User: The target is a DUF3828 domain-containing protein from Gammaproteobacteria.

Target sequence: METLEEELRTTALEFGARIVAREFEAAHALLSPQLASEISPGDLEHEFDEMIVHFDTEDAAPVPDALQKVDEDDFGVWVYMPIEGDGELEAINLALKKEDGQYRITDIEWGKVWKGA

Starting minibinder: SEEKAKRIAAQSILVKVQSMLFQMYENGASRKELLKEFDILKEEFIAAAPEAIKDGLRAAMSDKEEIVDQVMAYGDKRRAKEAKLEGLTPNNQ

The two are predicted to dock like this:
Amino acid sequence: METLEEELRTTALEFGARIVAREFEAAHALLSPQLASEISPGDLEHEFDEMIVHFDTEDAAPVPDALQKVDEDDFGVWVYMPIEGDGELEAINLALKKEDGQYRITDIEWGKVWKGA
Amino acid sequence: SEEKAKRIAAQSILVKVQSMLFQMYENGASRKELLKEFDILKEEFIAAAPEAIKDGLRAAMSDKEEIVDQVMAYGDKRRAKEAKLEGLTPNNQ
């Protein structure tokens, strides 16, 4: 398993923590300027709610020990971040790229597997 | 709990397999080649997995065609996004 850079890991986990705490404005603040112009905090809420619609609880949490790098491309490093709740499992996949000395989220894929359009 | 850990482990293995197929697809592998490689990876990862998660892993990897089609569709979406990002750079040399 590839070891993730600490700053990248910290940013991914902060995003996950903000999402599961329903702090969508704070999660949105971690997005790159380009992604932030394309999706709103309300869009983050909508996607999260759709992803966890089958959870019987809203007590969801990231699984820090299961973070793994899955790819790297022009969007940055892609990280799989499992989200669990009450015996159910989903995931948020994040692309992260360092911009002006700080990691920003450049793309998001909701769900256990990467999906096409 | 141990049941939760088993589900997480099985899903992590599936994600790793999909990441390997995705890299192959980005390097030009055909759907037929991806399906063939999936069969190989499935056998190898199930054989290597702890006995306790083998049944869950088999279930997670049961729909080969959907898993491969999802990898290809996501790869196609990535190429489209990458091309858009590249077009925003001032100088495509």

All structures and effects on binding here are computed predictions, not measurements.

The first trial is E82L, in the binder's helix 4, where the glutamate lies near target D74. What happens?

Expert: It ranks far higher and becomes the baseline. Leucine packs against target D73, D74 and F75, probably replacing charge repulsion with useful packing. Binder K81 gains a salt bridge to target E109, while binder S19 loses a hydrogen bond.

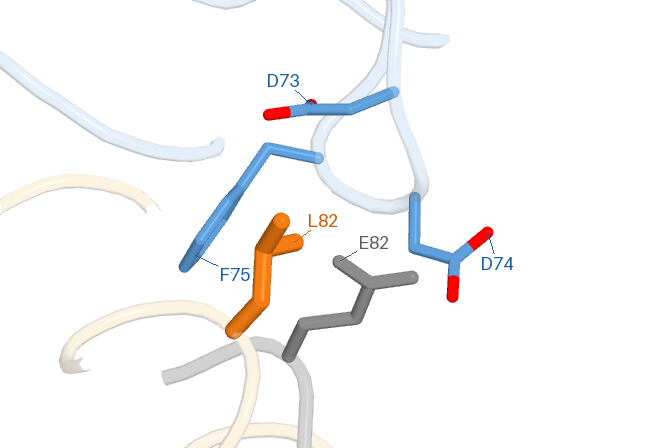
E82L beside target D73, D74 and F75, with the old side chain gray, the new one orange and target residues blue. These views use one predicted model apiece and draw its polar contacts as dashes; the description keeps to bonds found in a majority of the models.

User: What about L82P, replacing that same leucine?

Expert: Predicted binding diminishes sharply, so leucine stays. No reliable pose emerges, likely because proline distorts the helix.

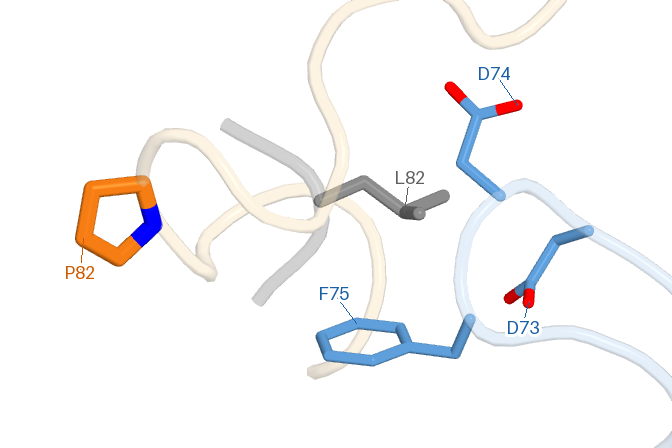
L82P overlaid on the earlier pose, with target D73, D74 and F75.

User: And F22V+R78A? F22, in helix 1, touches target D71 and W114; R78, in helix 4, pairs with target D71 and D73 and rests on W78.

Expert: The pair ranks far lower and cannot be placed confidently. Losing aromatic packing, salt bridges or both could be responsible.

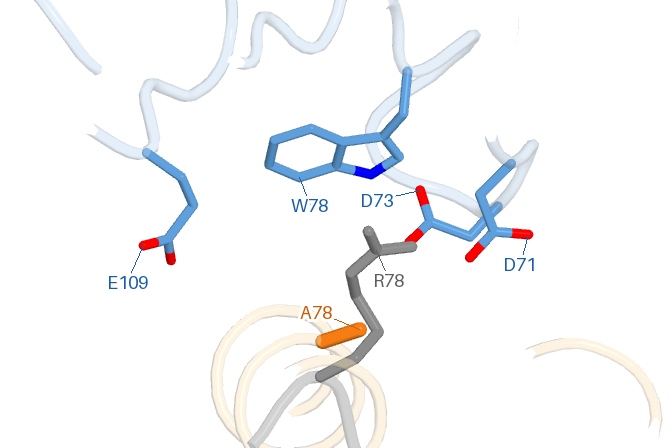
R78A with target D71, D73, W78 and E109.

User: Binder Q70, in helix 4, only grazes target K115. What does Q70G do?

Expert: It is predicted to boost binding and is kept. Glycine brushes target W114, K115 and G116, and binder V71 now meets W114. Removing the side chain may let this target loop settle closer.

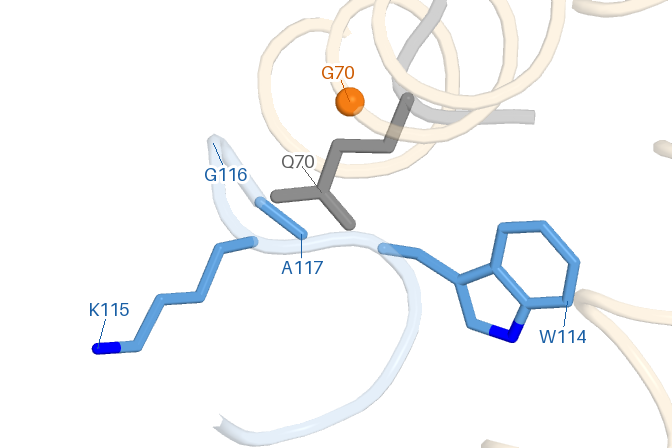
Q70G with target W114, K115, G116 and A117.

User: How about Q11N, where helix 1 leans on target L89?

Expert: The ranking hardly moves, so glutamine stays. Asparagine keeps that contact and adds a hydrogen bond to target Y80, with no evident benefit.

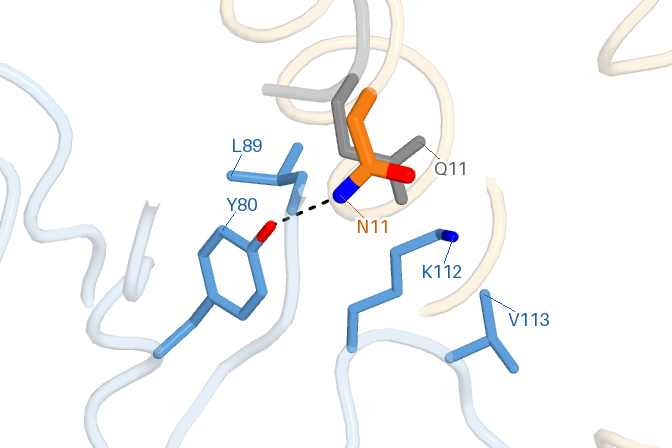
Q11N with target Y80, L89, K112 and V113.

User: Nearby, binder I8 sits against target V63 and L89. What about I8K?

Expert: That ranks far below the baseline, with no dependable pose. Burying a charge against these hydrophobic residues is probably costly.

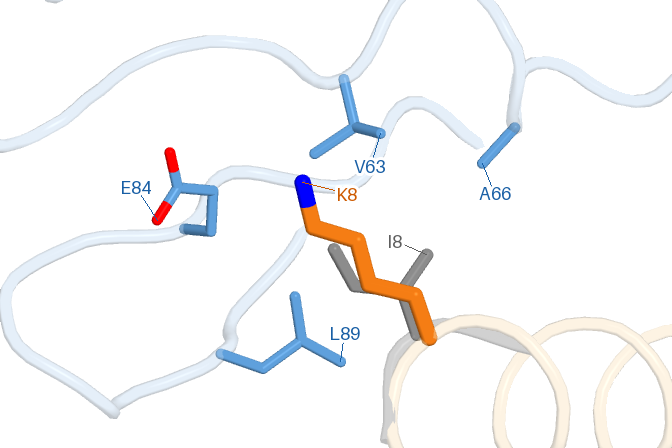
I8K overlaid on the earlier pose, with target V63, A66, E84 and L89.

User: Next is E66V+L85I, in helix 4. E66 has no lasting contact, and L85 touches target D74 and F75.

Expert: This is predicted to diminish binding greatly. Valine finds no steady partner, and isoleucine retains only target F75. Both are beta-branched and may weaken the helix, but neither can be blamed alone.

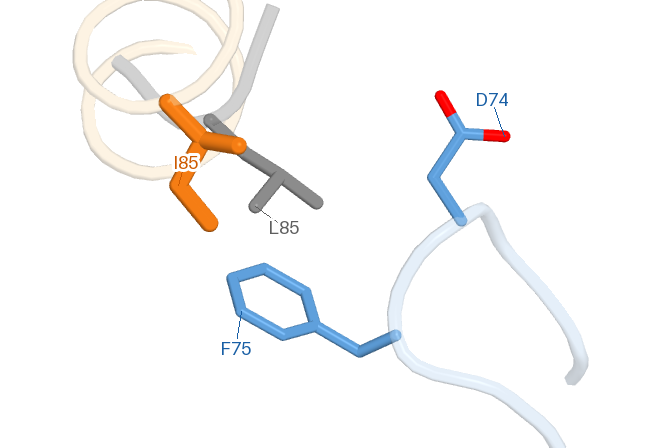
L85I with target D74 and F75.

User: What of V15L, where helix 1 meets target Q68 and Y80?

Expert: It ranks much lower. Leucine also reaches target V70, but binder S12 loses its backbone hydrogen bond to target Q68. The extra bulk may push the helix out of position.

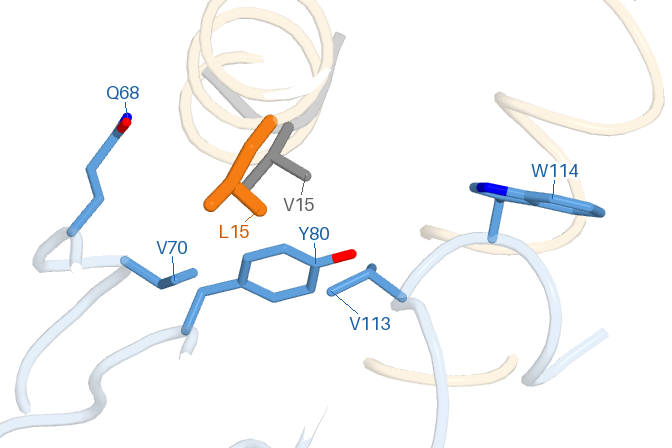
V15L with target Q68, V70, Y80, V113 and W114.

User: Binder E86, in helix 4, lies near target D74. How does E86H fare?

Expert: It ranks higher and joins the baseline. Histidine hydrogen-bonds to target D74, plausibly turning repulsion into attraction. Elsewhere, target E109 trades a salt bridge with binder K77 for a hydrogen bond with binder Y74.

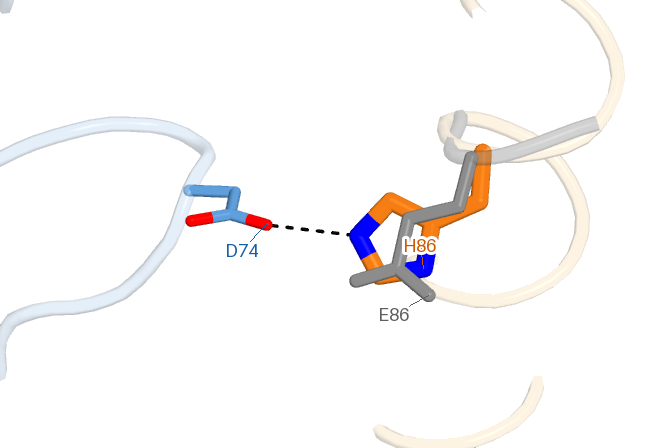
E86H with target D74.

User: And I67L, where helix 4 skims target G116?

Expert: Predicted binding is essentially unchanged, so isoleucine remains. Leucine makes the same faint contact, probably too peripheral to matter.

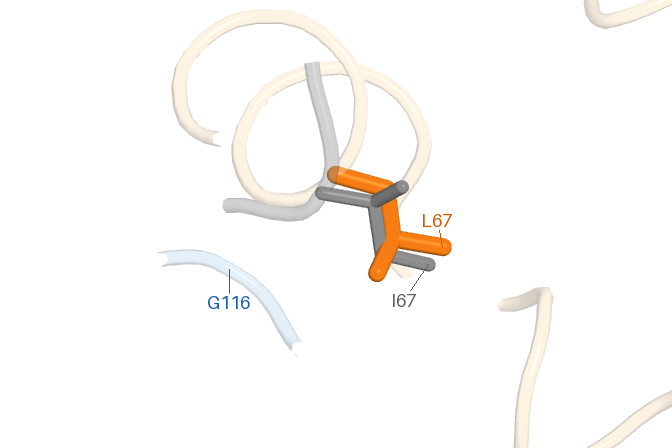
I67L with target G116.

User: What about K4I+I8Y in helix 1? K4 forms a salt bridge with target E84, and I8 covers target V63 and L89.

Expert: Together they rank far lower. The salt bridge disappears, while tyrosine still touches both hydrophobic residues. Its ring may fit poorly there, though this trial cannot separate the substitutions.

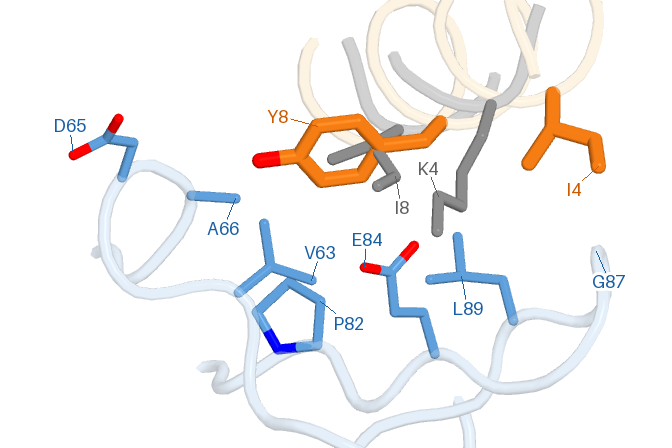
K4I+I8Y with target V63, D65, A66, P82, E84, G87 and L89.

User: How does M61L+Y74Q do? M61, in helix 3, lacks a stable contact. Y74, in helix 4, hydrogen-bonds to target E109 and touches V113 and W114.

Expert: It ranks about level and is not kept. Leucine stays off the interface, while glutamine preserves the hydrogen bond and W114 contact. A new salt bridge from binder R78 to target E109 may offset lost packing.

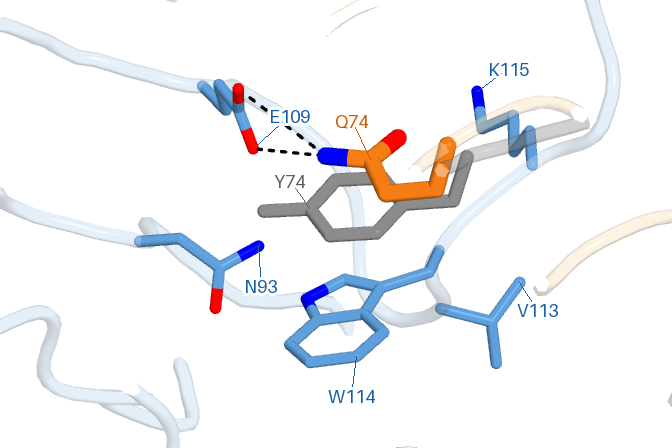
Y74Q with target N93, E109, V113, W114 and K115.

User: And K16T+F22M in helix 1? K16 grazes target Q68, while F22 lies against target D71 and W114.

Expert: Binding is expected to diminish. Threonine hydrogen-bonds to target Q68, but methionine keeps only W114, and binder Y74 loses its hydrogen bond. The missing ring may outweigh the gains, though threonine could also contribute.

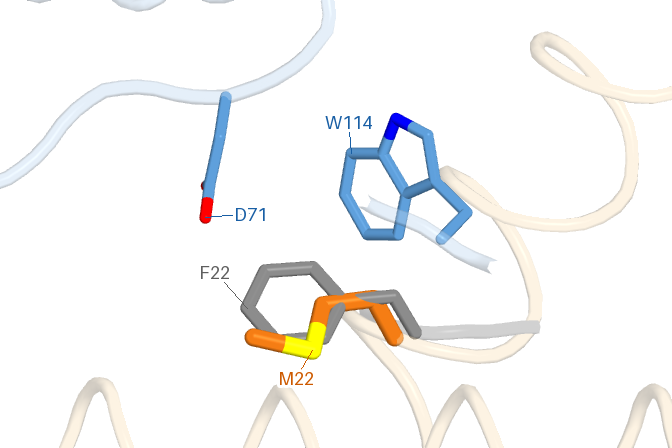
F22M with target D71 and W114.

User: Binder E66 now lightly touches target K115, G116 and A117. What does E66L do?

Expert: It makes no clear difference to the ranking, so glutamate stays. Leucine merely brushes target G116, apparently finding little to pack against.

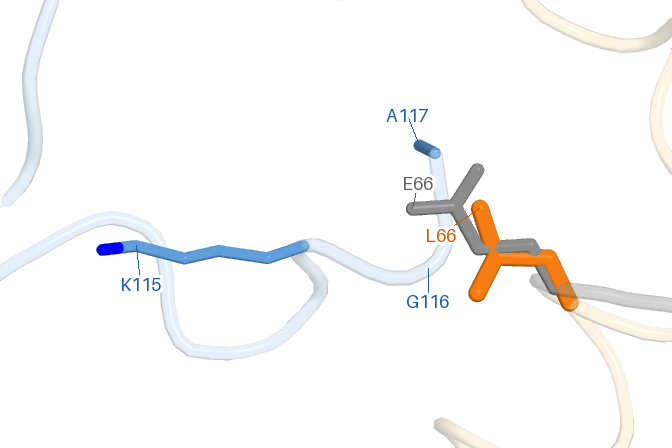
E66L with target K115, G116 and A117.

User: What about Q18I+V71M? Q18 in helix 1 and V71 in helix 4 both touch target W114, and Q18 hydrogen-bonds to its backbone.

Expert: This variant ranks lower. Both new residues touch target W114, but isoleucine cannot make that hydrogen bond, and binder F22 loses contact with W114. Either substitution might disturb the fit around the tryptophan.

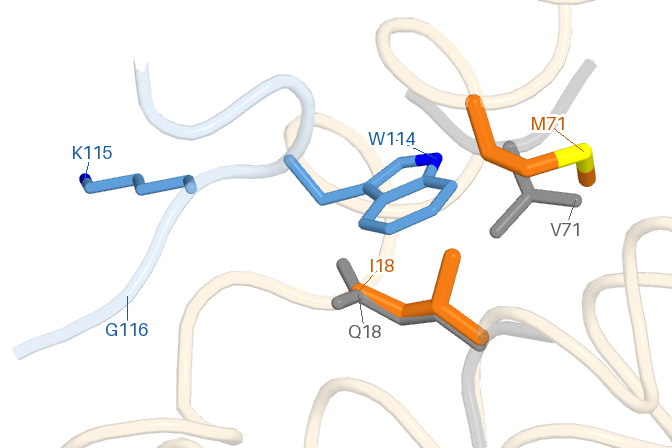
Q18I+V71M with target W114, K115 and G116.

User: And E66Q, at the glutamate skirting target K115, G116 and A117?

Expert: It roughly ties with the baseline, which stands. Glutamine rests against target G116, seemingly too minor a contact to help.

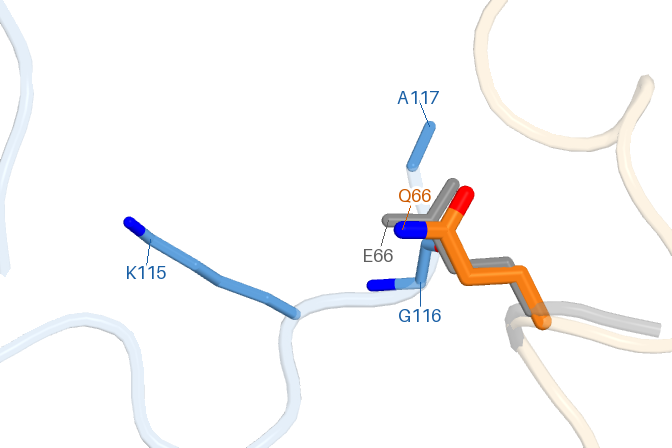
E66Q with target K115, G116 and A117.

User: What does Y74Q do alone, replacing the tyrosine against target E109, V113 and W114?

Expert: Predicted binding holds about steady, and tyrosine is retained. Glutamine touches the same residues and keeps the hydrogen bond to target E109, suggesting the ring is dispensable.

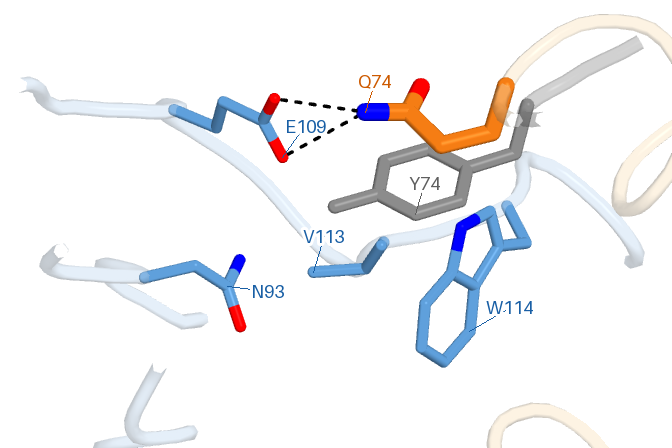
Y74Q with target N93, E109, V113 and W114.

User: How about K4N+E26K in helix 1? K4 pairs with target E84, and E26 has no regular partner.

Expert: These are predicted to boost binding, and both are kept. Asparagine gives up the salt bridge and grazes target D86 and G87, while lysine forms one with target D71. Binder I8 also reaches target E84, and binder Q23 hydrogen-bonds to target V70's backbone. Better charge matching is plausible, but neither substitution is tested alone.

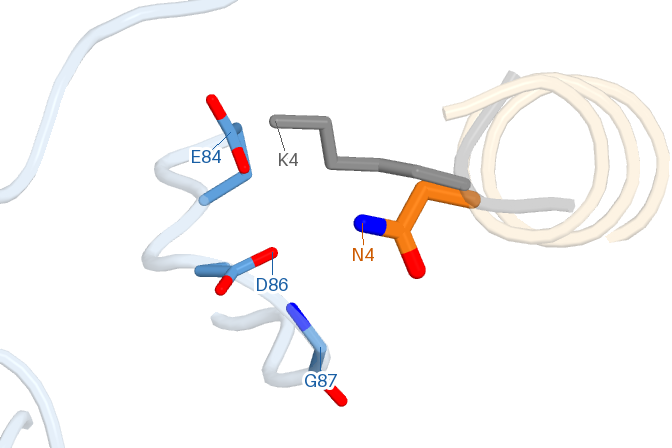
K4N with target E84, D86 and G87.

User: Which design is best overall?

Expert: The one carrying K4N+E26K+Q70G+E82L+E86H, which ranks far above the start and has a confidently predicted interface.

Final sequence: SEENAKRIAAQSILVKVQSMLFQMYKNGASRKELLKEFDILKEEFIAAAPEAIKDGLRAAMSDKEEIVDGVMAYGDKRRAKLAKLHGLTPNNQ

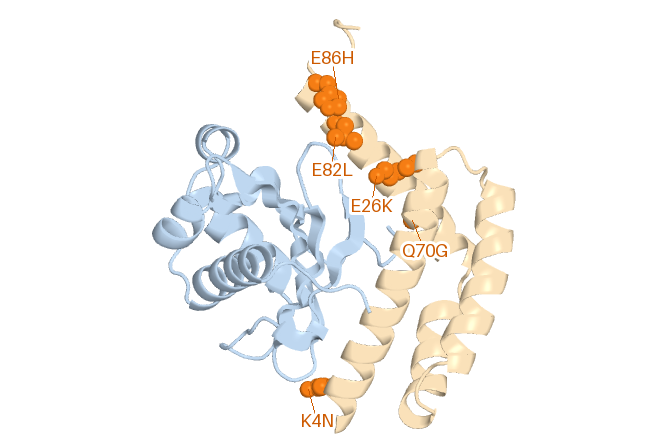
The final complex, with the target pale blue, the binder pale orange and side chains that differ from the start as orange spheres.

User: What does this target want from a binder?

Expert: Along helix 1, the predictions favor hydrophobic I8 against target V63 and L89, and compact V15 against target Q68 and Y80. Around target W114 they favor keeping binder Q18 for its hydrogen bond and F22 for its ring, though both are changed only in pairs. Nearby, binder position 70 does well as glycine, and 74 as tyrosine or glutamine bonding to target E109.

The target's acidic residues appear to suit positive or hydrogen-bonding partners: binder K26 and R78 at target D71 and D73, binder K81 at target D107 and E109, and binder H86 at target D74. Binder L82 and L85 supply hydrophobic packing against target F75.

The predictions argue against glutamates near target D74 and, in the binder, lysine at 8, extra bulk at 15 and proline at 82.